# Recognition of a glyoxalase-family protein by a nanobody

The target is a glyoxalase/fosfomycin resistance/dioxygenase domain-containing protein from Myxococcota, possibly represented here by a single domain.

Target sequence: MKVTRIVPLHVVDRIEPVLPFWCEAMGFSVVVEVPHDDAKGFVLLARDGEEIMLQTAASVRADLGDLEPFPTSLLYVNVASLDEVLAALPPGTKPVVGPRKTFYGADEVFVRDPAGTLVGFAQHTE

Starting nanobody (VHH), 113 residues: EVQLVESGGGVVQPGGSLRLSCVASRINYRLFFTAWYRQTPGNQRDWLATIFGDISKTYADSVKGRFTVSRDNAKNTVYLQMNSLRPEDTALYYCRDRLYDYWGQGTLVTVSS

Predicted complex (target, then binder):
């Protein structure tokens, strides 16, 4: 199994009030912006080749559903092979979301680790 | 293996325009999530613009209003339209596929009088 990138995703109530910390103070740039309802629903922040995602709780709920407990953060883990991830999951691990194919061409599965952390594994396909 | 190929670079006078193109080496590899960068010698690559499908276009402040990113789905091509070019826009320009992190080889843009 090859992990190619890990990007933390921070779940927030609203993105706009958080941006001054990351952009003005910490020097990140908003390099992707996706609306949800009449506001920012998702942003990808980047600096020095490193990335952080912010997503509103409303946008996460629309994408992933009403999760219990609802996440305040998750890890988005890019892998070369999602099938290898699924084969390696400990017995009794049930996906919380997926496996699914997204409109942007990724195969994804979301699981919880034993500490309850939500982890999204993604294989980007052609 | 997919390679991205940039084209459309060249020499242009200040105030001029160029259109850069980005294509994939394989005909069936869809460019859906693509970003443009530029690099001057001795510096890191600077992000310029991102196009995410039909959902969003995002621009760096340094190029907002002068540069436009677009996608032609039928030609599977991403463009960077560069207007009102300045000498400081002189750089090697790259496209990047954000789904697999493929890069192109770059196309040189020189803005000089």
């Amino acid at each position: 199994m090859k992990v190619t990138r890990i990007v933390p995703l921070h779940v927030v109530d609203r993105i706009e009030p958080v941006l001054p910390f990351w952009c003005e103070a910490m020097g990140f740039s908003v390099v992707v912006e996706v609306p949800h309802d009449d506001a920012k629903g998702f942003v990808l922040l980047a600096r020095d080749g490193e990335e952080i995602m912010l997503q509103t709780a409303a946008s996460v709920r629309a994408d992933l559903g009403d999760l219990e407990p609802f996440p305040t953060s998750l890890l988005y883990v890019n892998v070369a092979s999602l099938d290898e991830v699924l084969a390696a999951l400990p017995p009794g691990t049930k996906p919380v979301v997926g496996p699914r194919k997204t409109f942007y061409g990724a195969d994804e599965v979301f699981v919880r680790d034993p500490a309850g952390t939500l982890v999204g594994f993604a294989q980007h396909t052609e | 293996e997919v390679q991205l190929v940039e084209s459309g670079g060249g020499v242009v006078q200040p105030g001029g325009s160029l259109r850069l193109s980005c294509v994939a080496s394989r005909i069936n590899y869809r460019l859906f999530f693509t970003a443009w960068y530029r690099q001057t010698p001795g510096n890191q690559r600077d992000w310029l613009a991102t196009i995410f499908g039909d959902i969003s276009k995002t621009y760096a402040d340094s190029v907002k209003g002068r540069f436009t990113v677009s996608r032609d789905n039928a030609k599977n091509t991403v463009y960077l339209q560069m207007n009102s070019l300045r000498p400081e826009d002189t750089a090697l320009y790259y496209c990047r596929d954000r789904l697999y992190d493929y890069w192109g080889q770059g196309t040189l843009v020189t803005v000089s009088s």

Residues are numbered sequentially along each chain, not by an antibody scheme. All structures and outcomes come from computation, and none has been measured by experiment.

In the starting model, the binder's CDR2 hydrogen-bonds to a valine-rich target strand, through the backbone of Val31 and Glu33. Binder Phe32 and Phe52 meet an aromatic pair in a target loop, Phe103 and Tyr104. CDR3 faces more polar ground: target Arg5, Glu51 and the tail from His124 to Glu126. Each step is compared with the baseline, the best design up to that point.

## 1. p.Tyr100Arg

After p.Tyr100Arg in CDR3, the binder is predicted to gain affinity over the starting design, and it becomes the baseline. Both residues lie along target His124, Thr125 and Glu126. Arginine keeps the hydrogen bond to the backbone of Thr125 but loses that to His124. The contacts alone do not explain the gain, although a positive charge may suit the acidic end of the target chain.

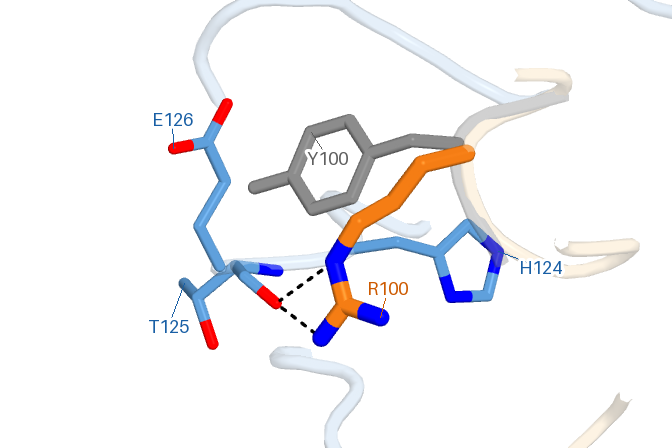
The p.Tyr100Arg edit, with the old side chain gray, the new one orange, and target His124, Thr125 and Glu126 blue. In every panel, a dashed line is a polar contact in that particular model; the text counts only contacts that most of the models share.

## 2. p.Arg98Trp

The prediction for p.Arg98Trp is improved binding, and the edit is kept. This CDR3 arginine forms a salt bridge with target Glu51 but sits near the like charge of target Arg5. Tryptophan retains the backbone hydrogen bond to Arg5, hydrogen-bonds to Glu51, and rests against both of them and target Leu44. Relief of charge repulsion is a plausible cause, outweighing losses such as the salt bridge from binder Asp101 to Arg5.

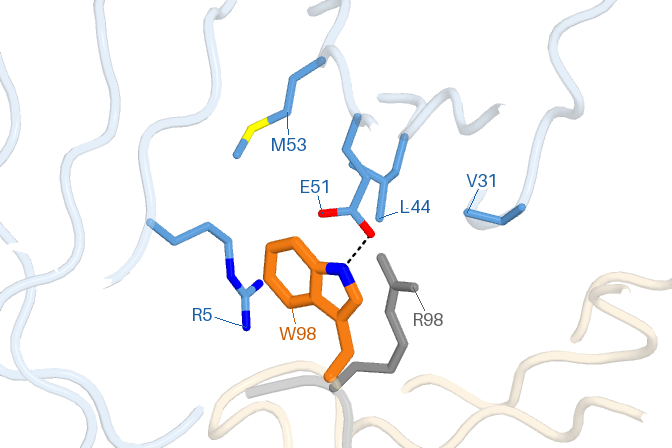
The p.Arg98Trp edit among target Arg5, Leu44 and Glu51.

## 3. p.Phe52Asn

As modelled, the p.Phe52Asn variant binds the target worse, so the baseline stands. In CDR2, Phe52 covers target Val32, Val34 and Phe103, whereas asparagine reaches only Val32. Binder Arg30 also loses its hydrogen bond to the Phe103 backbone. A small polar amide seems a poor substitute for a ring on this hydrophobic patch.

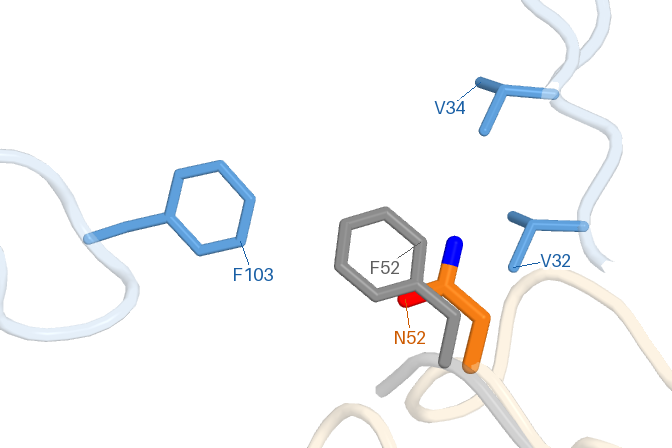
The p.Phe52Asn edit beside target Val32, Val34 and Phe103.

## 4. p.Asp101Pro

Versus the baseline, p.Asp101Pro is predicted to give an equally good binder, and it is not adopted. Asp101 in CDR3 by now only grazes target Arg5, and proline leans on target Thr4 instead. Gains and losses elsewhere appear to cancel, suggesting that the aspartate contributes little in this setting.

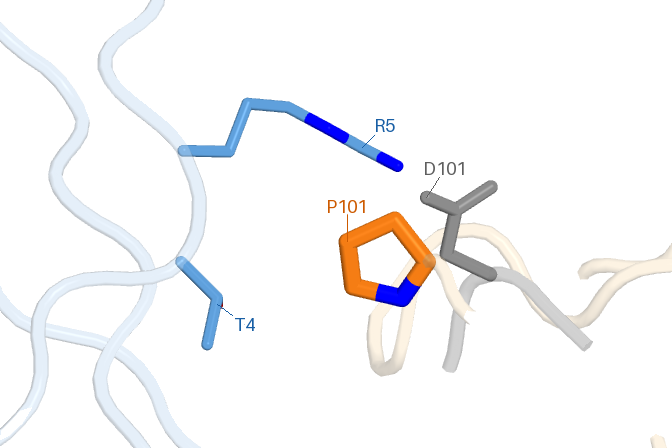
The p.Asp101Pro edit near target Thr4 and Arg5.

## 5. p.Ser56Asp

After p.Ser56Asp, the binder is expected to show a large loss in affinity, and serine stays. Ser56 in CDR2 hydrogen-bonds to the backbone of target Glu33, while aspartate hardly meets that residue. The neighbouring binder Thr58 loses its contact with Glu33 too. A carboxylate cannot donate a hydrogen bond as a hydroxyl can, and it probably also repels the glutamate.

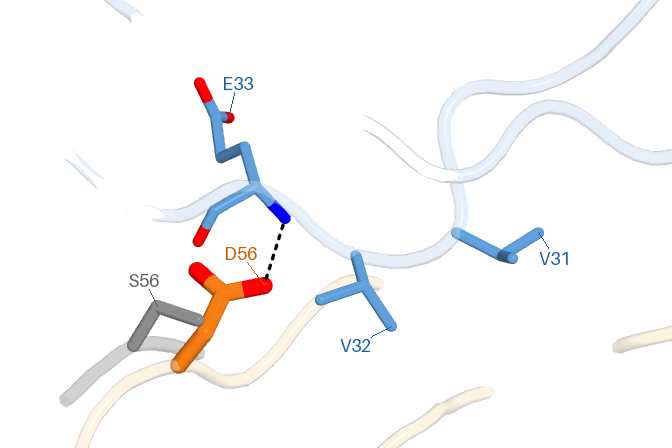
The p.Ser56Asp edit alongside target Val31, Val32 and Glu33.

## 6. p.Ile55Thr + p.Arg96Asn + p.Asp101Asn

The computed result of p.Ile55Thr + p.Arg96Asn + p.Asp101Asn is poorer binding, and none of the edits is kept. In CDR2, threonine gives up the isoleucine's hydrophobic contact with target Val34 and Phe103. In CDR3, Asn96 removes a like charge near target Arg5 but forfeits a salt bridge to target Glu51, while Asn101 remains peripheral. Either loss could matter, and their effects cannot be separated.

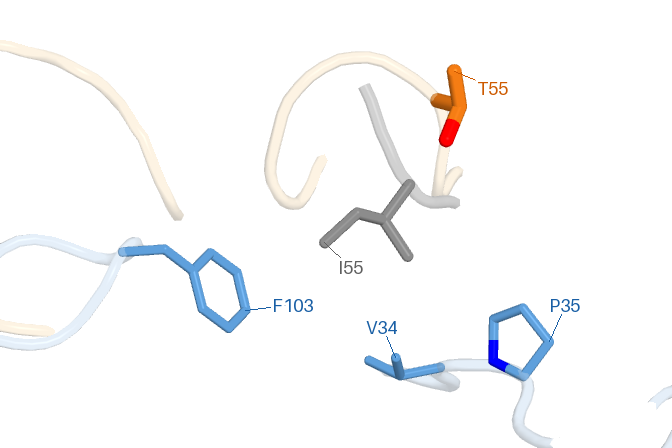
The p.Ile55Thr edit with target Val34, Pro35 and Phe103.

## 7. p.Phe52Ile + p.Asp101Trp + p.Tyr102Arg

The p.Phe52Ile + p.Asp101Trp + p.Tyr102Arg variant is predicted to bind far worse and is discarded. In the baseline, binder Phe52 lies against target Val32, Val34 and Phe103, while CDR3 positions 101 and 102 make little or no contact. The variant cannot be placed reliably on the target, so its contacts are unknown. A cost for losing the ring would agree with step 3, but the CDR3 edits may share the blame.

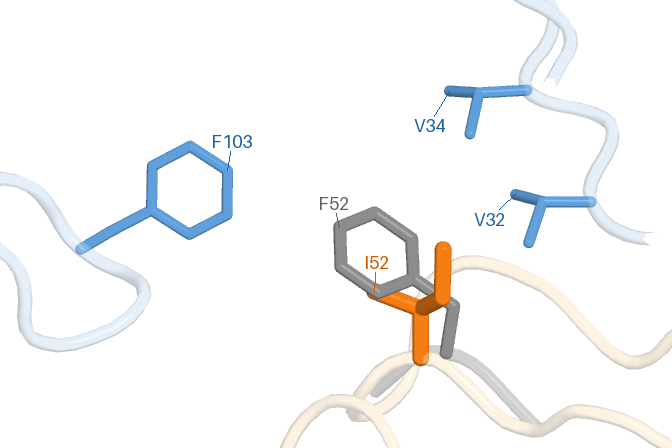
The p.Phe52Ile edit with target Val32, Val34 and Phe103.

## 8. p.Arg100Trp

Against the baseline, the p.Arg100Trp variant is modelled as the stronger binder and replaces it. Arg100 touches target His124 and Glu126, whereas the broad indole spreads over target Asn78, Ala106, Ala122, Gln123 and His124. Next door, binder Leu99 leaves His124 and gains a backbone hydrogen bond to Asn78. The new packing may help, but so may removing a charge or letting the loop resettle.

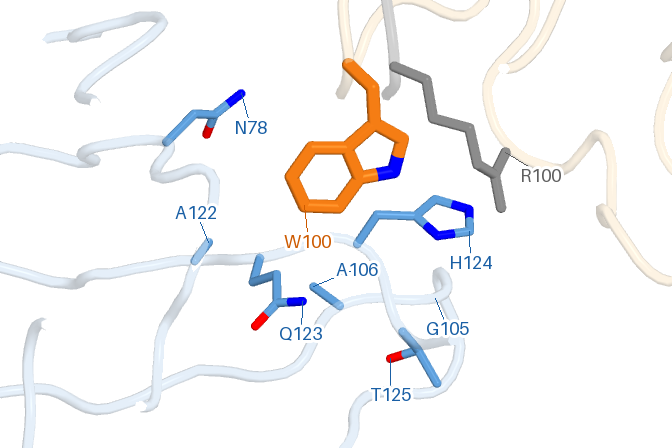
The p.Arg100Trp edit among target Asn78, Ala106, Ala122, Gln123 and His124.

## 9. p.Leu99His

After p.Leu99His, predicted affinity falls, and leucine is retained. This CDR3 leucine nestles against target Tyr76 and Tyr104 while its backbone hydrogen-bonds to target Arg5 and Asn78. Histidine exchanges all of this for contact with target His124, and binder Trp100 slips off Asn78. The polar ring probably seats the loop less well than leucine does.

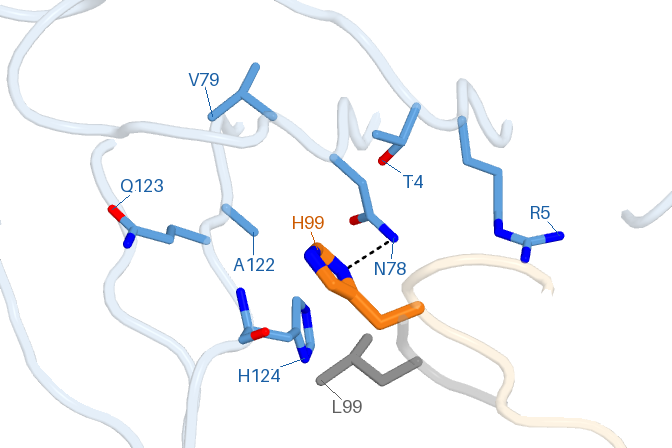
The p.Leu99His edit with target Arg5, Asn78 and His124.

## 10. p.Trp100Asn

The prediction for p.Trp100Asn is essentially unchanged binding, so tryptophan stays. Asparagine abandons the indole's broad footprint and merely brushes target His124 and Thr125. The backbone of binder Leu99 switches from target Asn78 to His124, and binder Tyr29 shifts to target Glu126. Such adjustments may compensate, and the tie argues against bulk alone as the explanation of step 8.

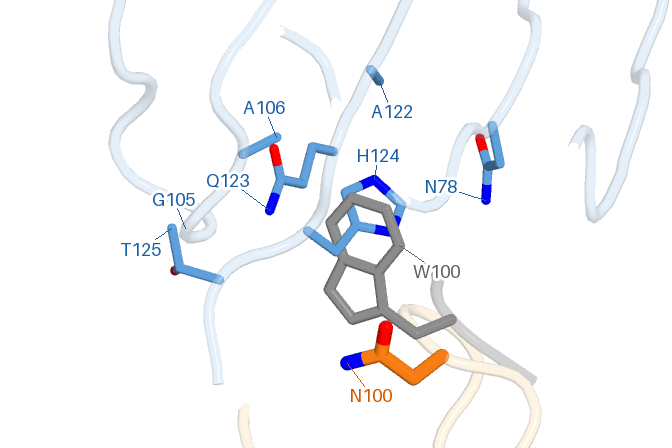
The p.Trp100Asn edit near target Asn78, Ala106, His124 and Thr125.

## 11. p.Arg26Tyr + p.Trp98Arg + p.Leu99Met

As computed, the p.Arg26Tyr + p.Trp98Arg + p.Leu99Met variant binds far worse, and the baseline holds. No dependable model of the complex emerges. Tyrosine in CDR1 cannot reproduce the salt bridge from Arg26 to target Glu126. In CDR3, Arg98 restores the charge removed in step 2, and methionine replaces the leucine that meets target Tyr76 and Tyr104. Any of these may contribute.

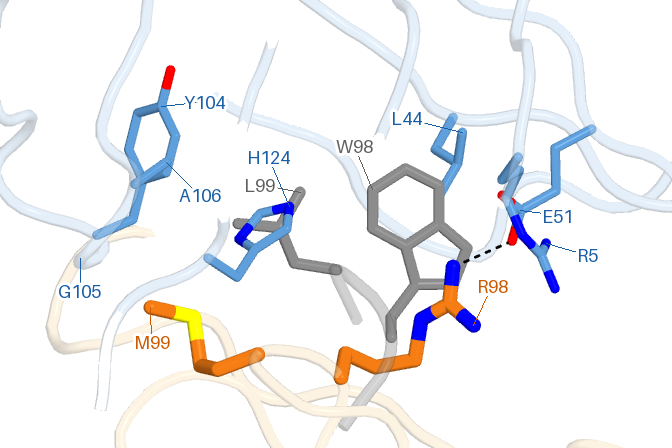
The p.Trp98Arg + p.Leu99Met edits with target Arg5, Leu44, Glu51 and Tyr104.

## 12. p.Phe32Tyr + p.Phe33Tyr + p.Thr50Ala

Versus the baseline, p.Phe32Tyr + p.Phe33Tyr + p.Thr50Ala is expected to give a much weaker binder, and it is set aside. In CDR1, Phe32 contacts target Phe103 and Tyr104, and Phe33 contacts target Val32. In CDR2, Thr50 touches Val32 and hydrogen-bonds to the backbone of target Val31. The edits add hydroxyls at hydrophobic contacts and remove one that has a partner. Both could be costly, but without a trustworthy structure this remains conjecture.

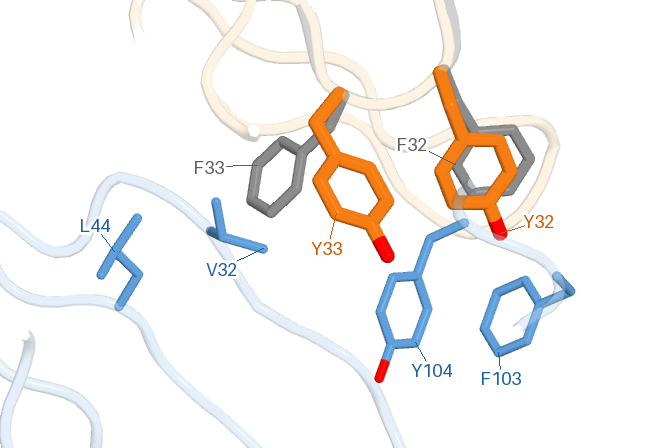
The p.Phe32Tyr + p.Phe33Tyr edits, laid onto the earlier design's pose, with target Val32, Leu44, Phe103 and Tyr104.

## 13. p.Thr58Lys

After p.Thr58Lys, predicted affinity is on a par with the baseline, which is unchanged. Thr58 in CDR2 lies along target Val31 to Glu33 and hydrogen-bonds to the Val31 backbone. Lysine instead stretches over target Val30 and Val31 and forms a salt bridge with Glu33. The trade of a hydrogen bond for an ion pair appears about even.

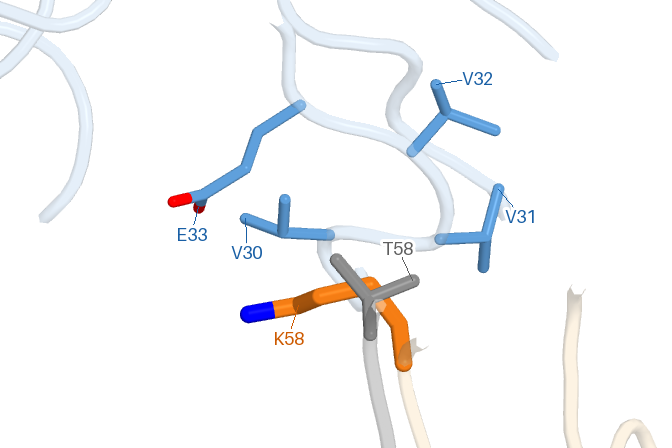
The p.Thr58Lys edit along target Val30, Val31, Val32 and Glu33.

## 14. p.Leu99Ile

The modelled result of p.Leu99Ile is poorer binding, and leucine again stays. Isoleucine keeps contact with target Tyr104 but loses target Tyr76 and the backbone hydrogen bonds to target Arg5 and Asn78. Binder Trp100 also withdraws from target Asn78 and Ala106. Since the two side chains are isomers, shape is the likely issue: branching next to the backbone may disturb the fit of CDR3.

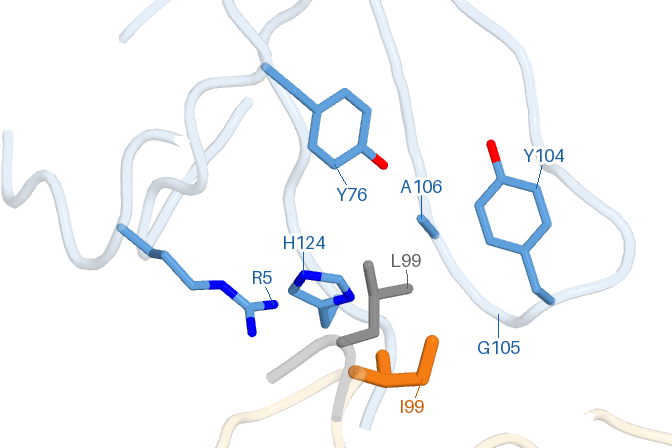
The p.Leu99Ile edit with target Arg5, Tyr76 and Tyr104.

## 15. p.Trp98Leu

The p.Trp98Leu variant is predicted to bind about the same, and tryptophan remains. Leucine preserves the backbone hydrogen bond to target Arg5, but not the indole's packing or its hydrogen bond to target Glu51. Some CDR2 contacts also lapse. The tie suggests that step 2 owes more to removing arginine than to adding an indole.

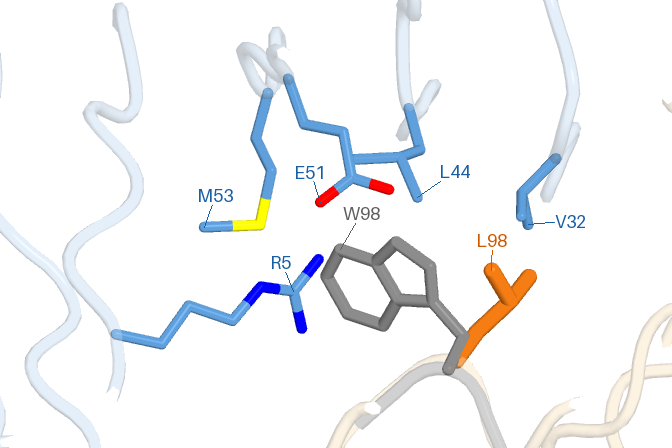
The p.Trp98Leu edit among target Arg5, Leu44 and Glu51.

## 16. p.Arg26Lys + p.Thr58Lys + p.Trp100Arg

Against the baseline, p.Arg26Lys + p.Thr58Lys + p.Trp100Arg is predicted to give the stronger binder, and all three edits are kept. Lys26 in CDR1 maintains the salt bridge to target Glu126, and Lys58 again trades its hydrogen bond for a salt bridge with target Glu33. Arg100 replaces the indole's wide contact with packing and a hydrogen bond at the backbone of target His124. Elsewhere, binder Phe33 reaches target Leu44 and binder Thr50 and Trp98 reach target Val31, while binder Arg96 loses its salt bridge to target Glu51.

The contacts do not readily explain the gain. Lys58 alone is neutral, and Arg100 trails tryptophan in step 8, so the edits may depend on one another. Lys26 is never tested alone, and the credit belongs to the combination.

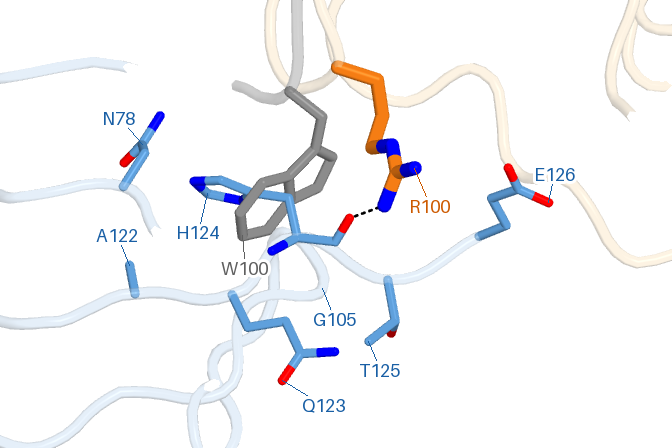
The p.Trp100Arg edit with target Asn78, His124, Thr125 and Glu126.

## The resulting design and what the target favors

The best design is that of step 16, predicted to bind far better than the start. Its net edits are p.Arg26Lys + p.Thr58Lys + p.Arg98Trp + p.Tyr100Arg.

Final sequence: EVQLVESGGGVVQPGGSLRLSCVASKINYRLFFTAWYRQTPGNQRDWLATIFGDISKKYADSVKGRFTVSRDNAKNTVYLQMNSLRPEDTALYYCRDWLRDYWGQGTLVTVSS

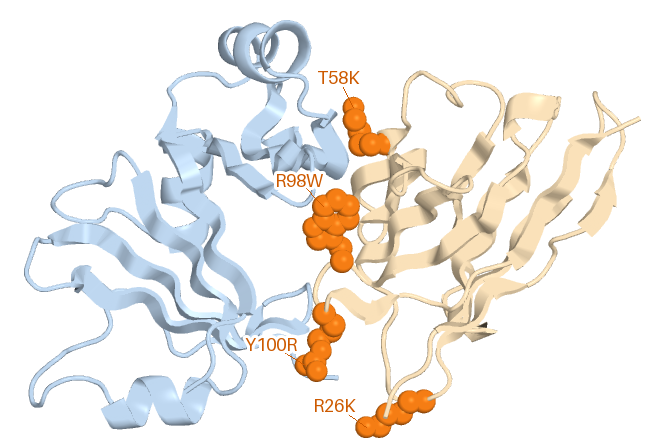
The whole final complex, with the target pale blue, the binder pale orange and side chains that differ from the start as orange spheres.

The predictions favor hydrophobic cover for the target's valine-rich strand and its Phe103 and Tyr104. Binder Phe52 has the clearest support in this role, while Phe32, Phe33 and Ile55 are edited only in combinations. Beside the backbone of target Glu33, they favor the small hydroxyl of binder Ser56, with threonine or lysine at position 58.

In CDR3, they favor an uncharged, hydrophobic residue at 98, near target Arg5, and leucine in particular at 99. Position 100 depends on context, accepting arginine, tryptophan or asparagine, and 101 tolerates proline. In CDR1, a basic residue at 26 preserves the pairing with target Glu126.

The choices to avoid, on these predictions, are aspartate at binder position 56, a small polar residue at 52, arginine at 98, and histidine or isoleucine at 99. Combined edits that disturb the binder's interface phenylalanines also fare very poorly.